A proline lay amid the hydrophobic and basic side chains of the helical site on the target, the bacterial CRISPR system Cms protein Csm2. The binder was a 73-residue minibinder. All structures and binding changes here were computed from predicted interfaces, and none was measured.

Target sequence: MLDKKHELYKCDSLNMNEINSWILEGPNLALINSVNNFGEYLSKDLKNVKVVKKRKERTQDESITTSQIRQIFAKMKSIEAKGGFLERKEGEVKENKNAKIEFLMLKPLMAYAKKRHDTVGMMRLVERLDWAIDAVISADDLSERQKRFKNFCKLFEAILAYHRAHGGK

Starting binder: SISGIPPPDVKDILKRILTKMGDEDIIRIVQLLANGKRDEAVEALARASDLSEEEARSIIEGFFEYLAEEFSQ

Predicted starting complex, target first:
């Protein structure tokens, strides 16, 4: 059934252009405000969503919990702890190709998490993180990709921090 | 695998195979996995590596089993 509840509950905050701006250039006040609004969306705004099923209106909790995305966040933190996309070998800084692949593999993990936790909140969160991963991977060189990876980590942390600040679990 | 052979760490096997490819092939295969396109992922993995389709299928199916187990906890 193509009754797509994500089409019925639009999210204007932290759109693709804002995600790209954050990943490419890092946070600024306007973008932090957008992440704040997105955190509220994922928690408070989605807590009591009206959904129509079989022509009956009902209220559903479409918000996220951090446990639903915890494994993806933990894998990101593991990559960060290893130095991200950089590895130092014999005095040279080289691309850590294993880390790049582990970062890309967040995509199928997020897709699975979205399928398992079939909520509007999870769909919107995975959508933004997916855009952000694309922006990191599209970097022209290693130095730029590493900068974007650091901004990705800040973004993910900020989203979860604001989600909790607005009463998310 | 389905042959009853004790499963190796399939995520590490897939990672090792992917590290031998160019970025375009890696990204294509990862996106197919993210979209649940198993048969297409098998074909793409076999085409970009020295694996037979049977070997590629075993690895791809093992990866999806790994995902199911990872999120069962």
């Amino acid at each position: 059934m193509l009754d797509k509840k994500h089409e019925l509950y639009k999210c204007d905050s932290l759109n693709m252009n804002e995600i790209n701006s954050w990943i490419l250039e890092g946070p600024n006040l306007a973008l932090i405000n957008s992440v704040n609004n997105f955190g509220e969306y994922l928690s408070k705004d989605l807590k009591n969503v009206k959904v129509v099923k079989k022509r009956k209106e009902r209220t559903q909790d479409e918000s996220i919990t951090t446990s639903q995305i915890r494994q993806i966040f933990a894998k990101m933190k593991s990559i960060e702890a290893k130095g991200g996309f950089l590895e130092r070998k014999e005095g040279e800084v080289k691309e850590n190709k294993n880390a790049k692949i582990e970062f890309l593999m967040l995509k199928p993990l997020m897709a699975y998490a979205k399928k398992r936790h079939d909520t509007v909140g999870m769909m919107r969160l995975v959508e933004r993180l997916d855009w952000a991963i694309d922006a990191v991977i599209s970097a022209d060189d290693l130095s730029e990709r590493q900068k974007r990876f650091k901004n990705f980590c800040k973004l993910f942390e900020a989203i979860l921090a604001y989600h909790r600040a607005h009463g998310g679990k | 695998s389905i042959s009853g052979i004790p499963p190796p760490d399939v995520k590490d096997i897939l990672k090792r195979i992917l590290t031998k490819m160019g970025d375009e092939d890696i990204i294509r295969i990862v996106q197919l996995l993210a979209n649940g396109k198993r048969d297409e992922a098998v074909e793409a993995l076999a085409r970009a590596s020295d694996l037979s389709e049977e070997e590629a299928r075993s690895i791809i199916e093992g990866f999806f089993e790994y995902l199911a187990e990872e999120f069962s906890q």

The proline, the target's Pro108, faced binder helices 2 and 4, while helix 1 lay against the target's Ile101. Each mutant was compared with the parent sequence, the best design up to that point.

## Mutant 1: Ala34Asn

Ala34, in binder helix 2, rested against the target's Lys107 and Pro108. With Ala34Asn, predicted affinity fell sharply. Asn34 kept Lys107 but lost Pro108, and binder Thr19 and Ile27 lost hydrophobic contacts. A larger, polar side chain probably fitted this close approach badly.

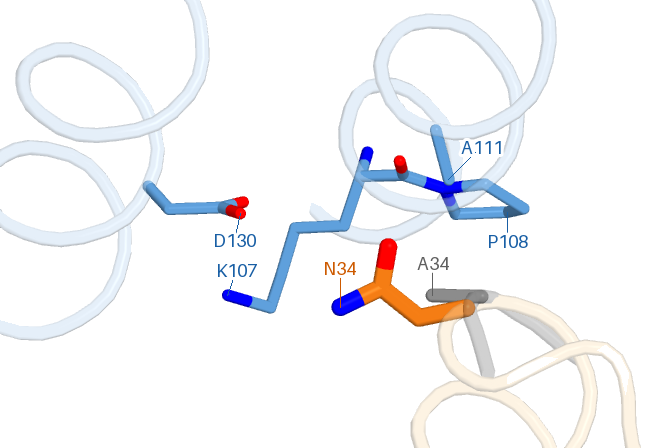
Ala34Asn beside the target's Lys107 and Pro108, with the old side chain gray, the new one orange and target residues blue. These views use one predicted model apiece and draw its polar contacts as dashes; some don't hold up in repeat predictions, and the text doesn't count them.

## Mutant 2: Leu14Asp + Phe63His

Binder Leu14 (helix 1) grazed the target's Met105, and Phe63 (helix 4) lay on Met105 and Pro108. The pair made a much poorer predicted binder than the parent sequence. No reliable pose emerged. Both edits brought polar groups to a nonpolar patch, so either could have been responsible.

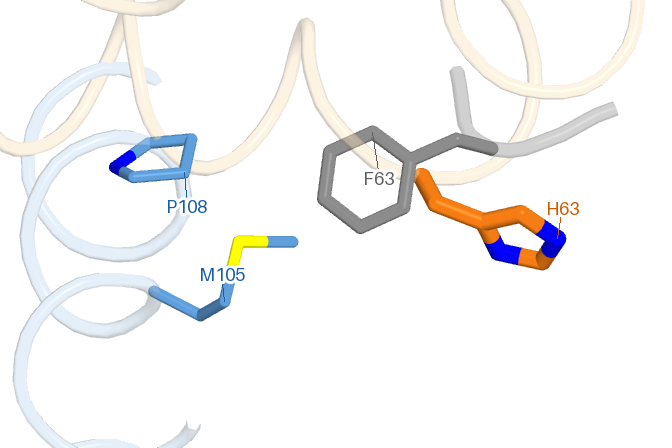
Phe63His, overlaid on the earlier pose, with the target's Met105 and Pro108.

## Mutant 3: Glu70Tyr + Phe71Ser

In binder helix 4, Glu70 touched the target's Gln71 and hydrogen-bonded to it through backbone. Binder Phe71 contacted the target's Gln71, Ile72, Leu109, Tyr112 and Ala113, with a backbone hydrogen bond to Arg116. Were these edits adopted, the target was expected to be held far more weakly. The complex could not be modelled with confidence. Serine plausibly left a hydrophobic hollow empty, though Tyr70 may have contributed.

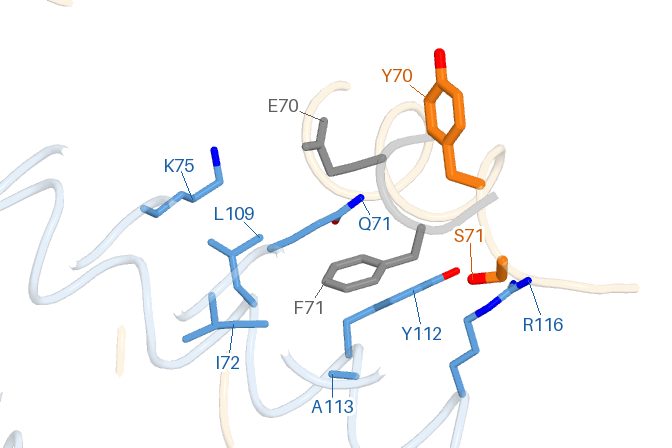
Glu70Tyr + Phe71Ser, overlaid on the earlier pose, near the target's Gln71, Leu109 and Tyr112.

## Mutant 4: Ala34Leu + Leu67Phe

Binder Ala34 met the target's Lys107 and Pro108, while Leu67, in helix 4, met Leu109 and Tyr112. The model suggested that these edits greatly hindered recognition. The binder's placement became uncertain. Both side chains stayed hydrophobic but grew, which pointed to crowding at one or both positions.

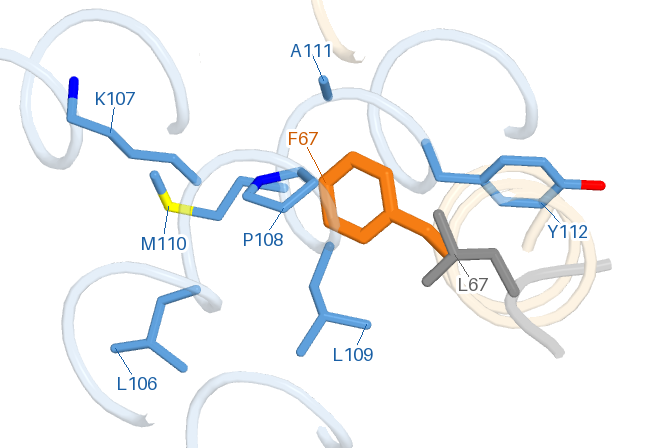
Leu67Phe, overlaid on the earlier pose, near the target's Pro108, Leu109 and Tyr112.

## Mutant 5: Ser72Asp

Ser72, at the end of binder helix 4, only brushed the target's Arg116. For Ser72Asp, the computed result was near parity, and the parent sequence was kept. Asp72 formed a salt bridge with Arg116, but such a peripheral pair may gain little over contact with water.

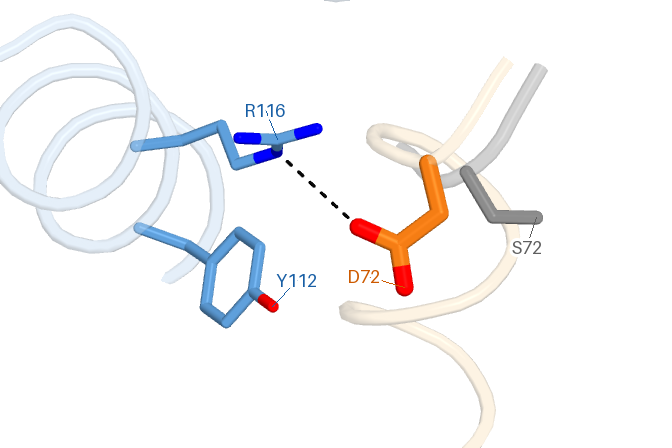
Ser72Asp with the target's Tyr112 and Arg116.

## Mutant 6: Thr19His

Thr19, in binder helix 1, touched the target's Ile101 and made a backbone hydrogen bond to Lys97. With Thr19His, predicted affinity held about steady, and the edit was not carried forward. His19 kept both contacts, leaned on Lys97 and hydrogen-bonded to the target's Asn98. Elsewhere, binder Val30 gained Pro108 while Phe71 lost Leu109, so the changes may have cancelled.

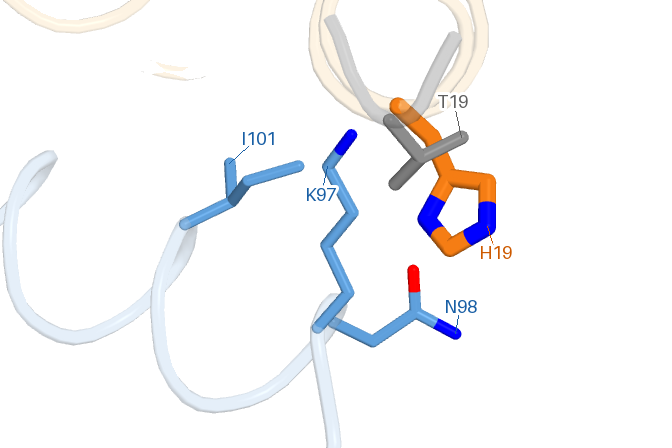
Thr19His with the target's Lys97, Asn98 and Ile101.

## Mutant 7: Ala34Asn + Phe71Tyr

Binder Ala34 sat against the target's Lys107 and Pro108, and Phe71 between Ile72, Leu109 and Tyr112. Relative to the parent sequence, this mutant was a far poorer predicted binder. Asn34 again lost Pro108, while Tyr71 gave up the target's Gln71, Ile72 and Leu109 and leaned on Arg116. Ala34Asn had been very costly alone, so the tyrosine's share remained unknown.

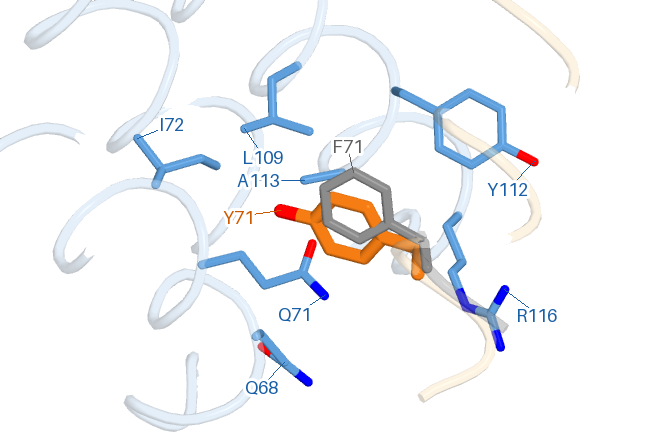
Phe71Tyr among the target's Ile72, Leu109, Tyr112 and Arg116.

## Mutant 8: Thr19Ala + Met21Ala

Binder Thr19 and the nearby loop residue Met21 both made backbone hydrogen bonds to the target's Lys97, and Thr19 also touched Ile101. With both alanines, the target was predicted to be held much more weakly. No dependable pose was found. Alanine retains its backbone groups, so lost packing or an altered loop seemed the likelier cause.

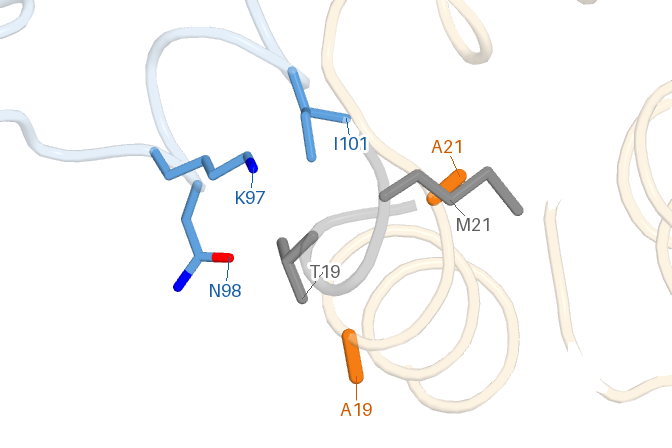
Thr19Ala + Met21Ala, overlaid on the earlier pose, near the target's Lys97 and Ile101.

## Mutant 9: Leu18Gln

Leu18, in binder helix 1, lay against the target's Ile101. The model suggested that Leu18Gln severely hindered recognition, and it could not place the binder convincingly. An amide buried against isoleucine would lack hydrogen-bond partners, and it may also have unsettled the binder's own core.

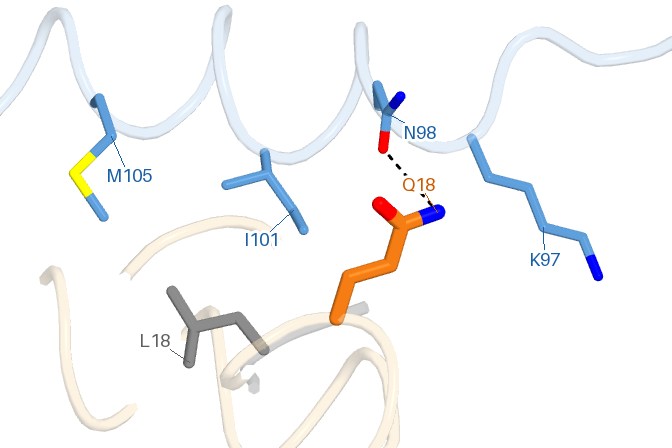
Leu18Gln near the target's Ile101 and Met105.

## Mutant 10: Phe71Met

Binder Phe71 occupied the hollow lined by the target's Gln71, Ile72, Leu109, Tyr112 and Ala113. Phe71Met gave a gain in predicted binding and became the parent sequence. Met71 kept these contacts except Ile72, along with the backbone bond to Arg116. Binder Leu14 gained Met105, and Val30 and Leu67 gained Pro108, although Glu70 left the target's Gln71. A flexible hydrophobic chain perhaps let the whole binder settle more snugly than the rigid ring had.

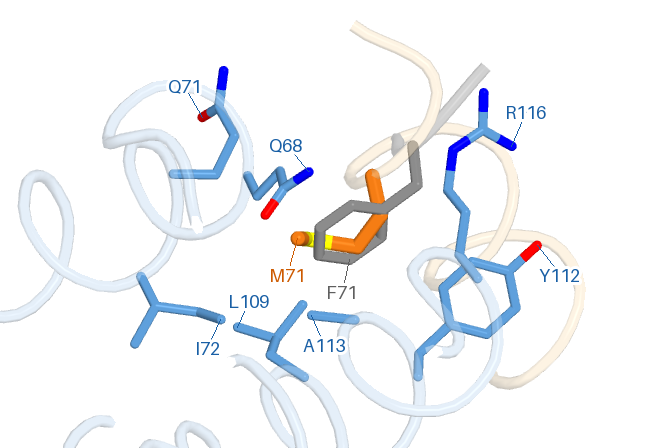
Phe71Met among the target's Gln71, Leu109, Tyr112 and Ala113.

## Mutant 11: Ala34Leu + Ser72Ile

Binder Ala34 adjoined the target's Lys107 and Pro108, and Ser72 skimmed Arg116. With these edits, predicted affinity dropped steeply, and no trustworthy pose remained. Leucine was not tested alone, but every enlargement of Ala34 had accompanied a large loss, suggesting little room there.

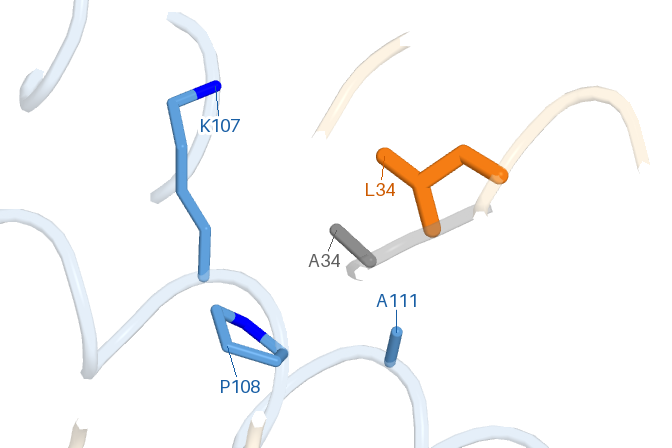
Ala34Leu, overlaid on the earlier pose, with the target's Lys107, Pro108 and Ala111.

## Mutant 12: Met21Phe + Ile27Glu

Binder Met21 made its backbone bond to the target's Lys97, and Ile27, in helix 2, contacted Leu104 and Ile137. The pair made a much poorer predicted binder than the parent sequence. Its docking was uncertain. A carboxylate against aliphatic side chains was a plausible cause, although the loop edit could not be excluded.

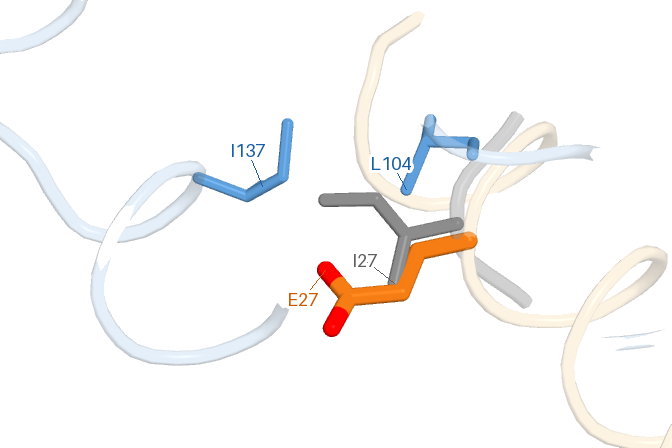
Ile27Glu with the target's Leu104 and Ile137.

## Mutant 13: Val30Ala

Val30, in binder helix 2, touched the target's Leu104, Met105 and Pro108. Were Val30Ala adopted, the target was expected to be held far more weakly. Ala30 reached only Leu104, binder Leu14 lost Met105, and Gln31 lost its hydrogen bond to Lys107. Removing two methyl groups probably opened a gap at the centre of the interface.

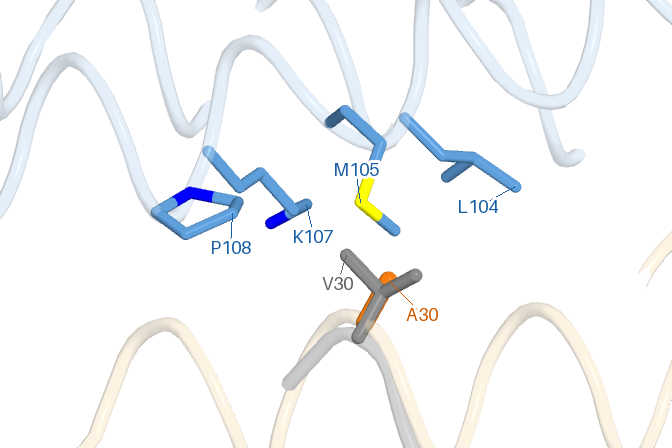
Val30Ala with the target's Leu104, Met105, Lys107 and Pro108.

## Mutant 14: Glu70Gln + Ser72Trp

Binder Glu70 now touched the target's Leu109 and formed a salt bridge with Lys75, while Ser72 lay just within reach of Arg116. The model suggested that the pair strongly hindered recognition, and it gave no firm pose. Lost charge pairing or tryptophan's bulk could have been the cause.

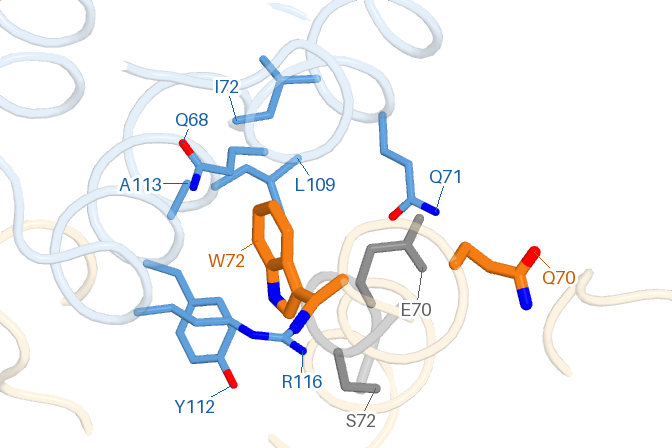
Glu70Gln + Ser72Trp near the target's Gln71, Leu109, Tyr112 and Arg116.

## Mutant 15: Lys11Tyr + Asp23Glu

Binder Lys11 (helix 1) had no lasting target contact, and Asp23 (helix 2) formed a salt bridge with the target's Lys100. The computed result was a gain in binding, and both edits entered the parent sequence. Tyr11 settled on the target's Met105. The longer Glu23 bridged both Lys100 and Arg145, despite nearing the target's like-charged Glu95. Either edit may have outweighed the contacts shed by binder Leu67, Ala68 and Glu70.

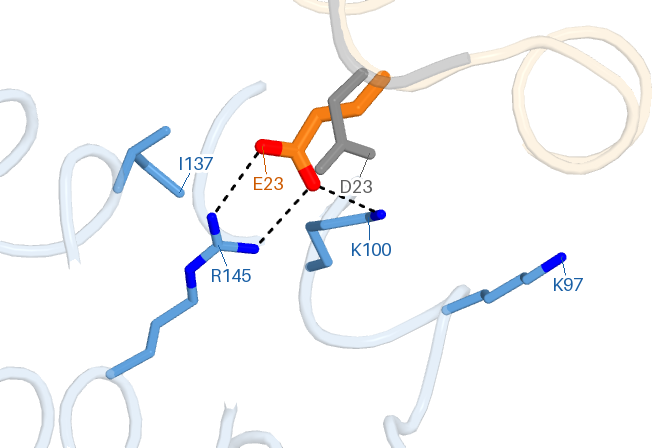
Asp23Glu with the target's Lys100 and Arg145.

## Mutant 16: Gln31Asp + Phe64Arg

Binder Gln31 (helix 2) hydrogen-bonded to the target's Lys107, while Phe64 (helix 4) had no persistent target contact. With these edits, predicted affinity fell greatly. Asp31 lost that bond and only grazed the target's Tyr112, Arg64 made no lasting contact, and binder Leu33 lost Pro108. The shorter aspartate may have shifted the fit, or arginine may have disturbed the binder's fold.

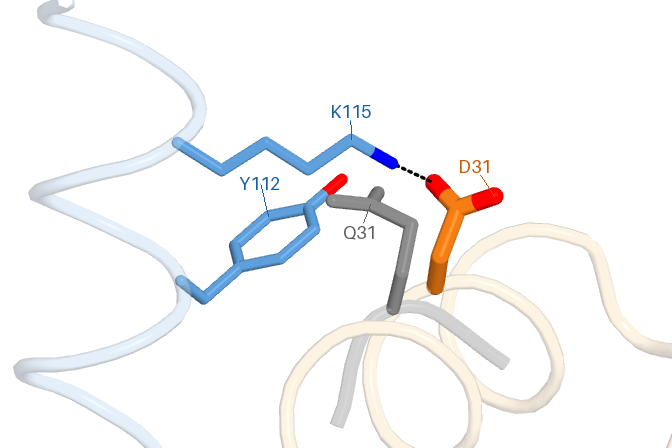
Gln31Asp, with the old binder overlaid on the new pose, near the target's Tyr112 and Lys115.

## Mutant 17: Tyr11His

Binder Tyr11 lay on the target's Met105. Relative to the parent sequence, Tyr11His made a poorer predicted binder and was not kept. His11 scarcely reached Met105, and binder Leu14 and Val30 lost Met105 and Pro108 respectively, although Leu67 and Ala68 regained contacts. The smaller, more polar ring probably covered the methionine less well.

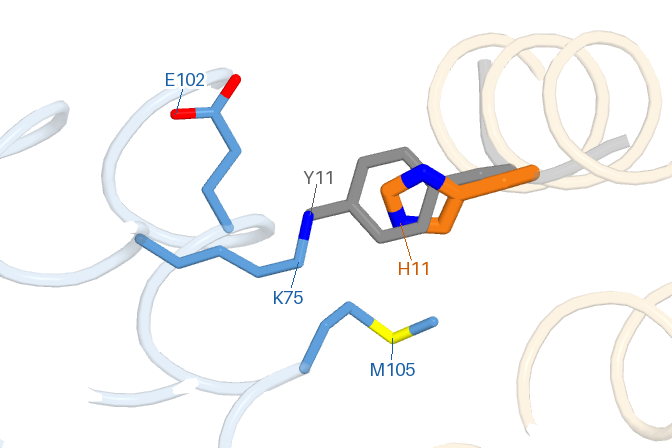
Tyr11His with the target's Lys75, Glu102 and Met105.

## What the predictions favored

The best design was mutant 15, carrying Lys11Tyr + Asp23Glu + Phe71Met. It had a confidently modelled interface and was predicted to bind far better than the starting binder.

Final binder: SISGIPPPDVYDILKRILTKMGEEDIIRIVQLLANGKRDEAVEALARASDLSEEEARSIIEGFFEYLAEEMSQ

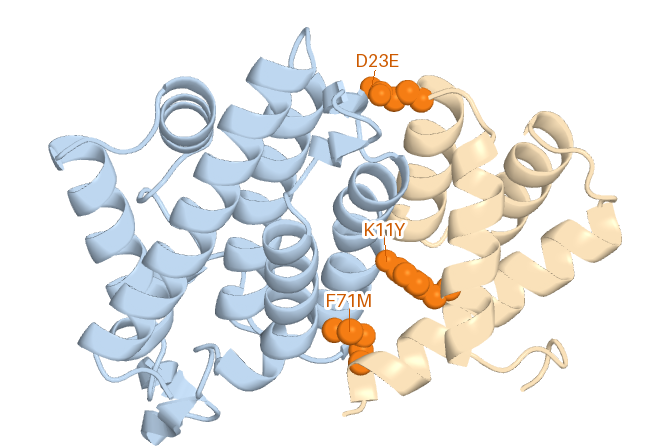
The final complex, with the target pale blue, the binder pale orange and the side chains changed from the start as orange spheres.

The predictions favored close hydrophobic cover of the target's Ile101, Leu104, Met105 and Pro108. Single edits supported leucine at binder position 18, valine at 30, a small alanine at 34 and tyrosine over histidine at 11. At binder position 71, methionine was preferred to phenylalanine beside the target's Tyr112 and Ala113. Binder Leu14, Ile27, Phe63 and Leu67 completed the nonpolar face, though they were changed only in pairs.

Polar partners lined the rim of the final model, with binder Glu23 at the target's Lys100 and Arg145, Lys15 at Glu102, Gln31 at Lys107 and Tyr66 at Lys75. Added polar contacts at binder positions 19 and 72 brought no clear predicted benefit. The changes to avoid were polar or charged groups in the hydrophobic face, a smaller side chain at binder position 30 and a larger one at 34.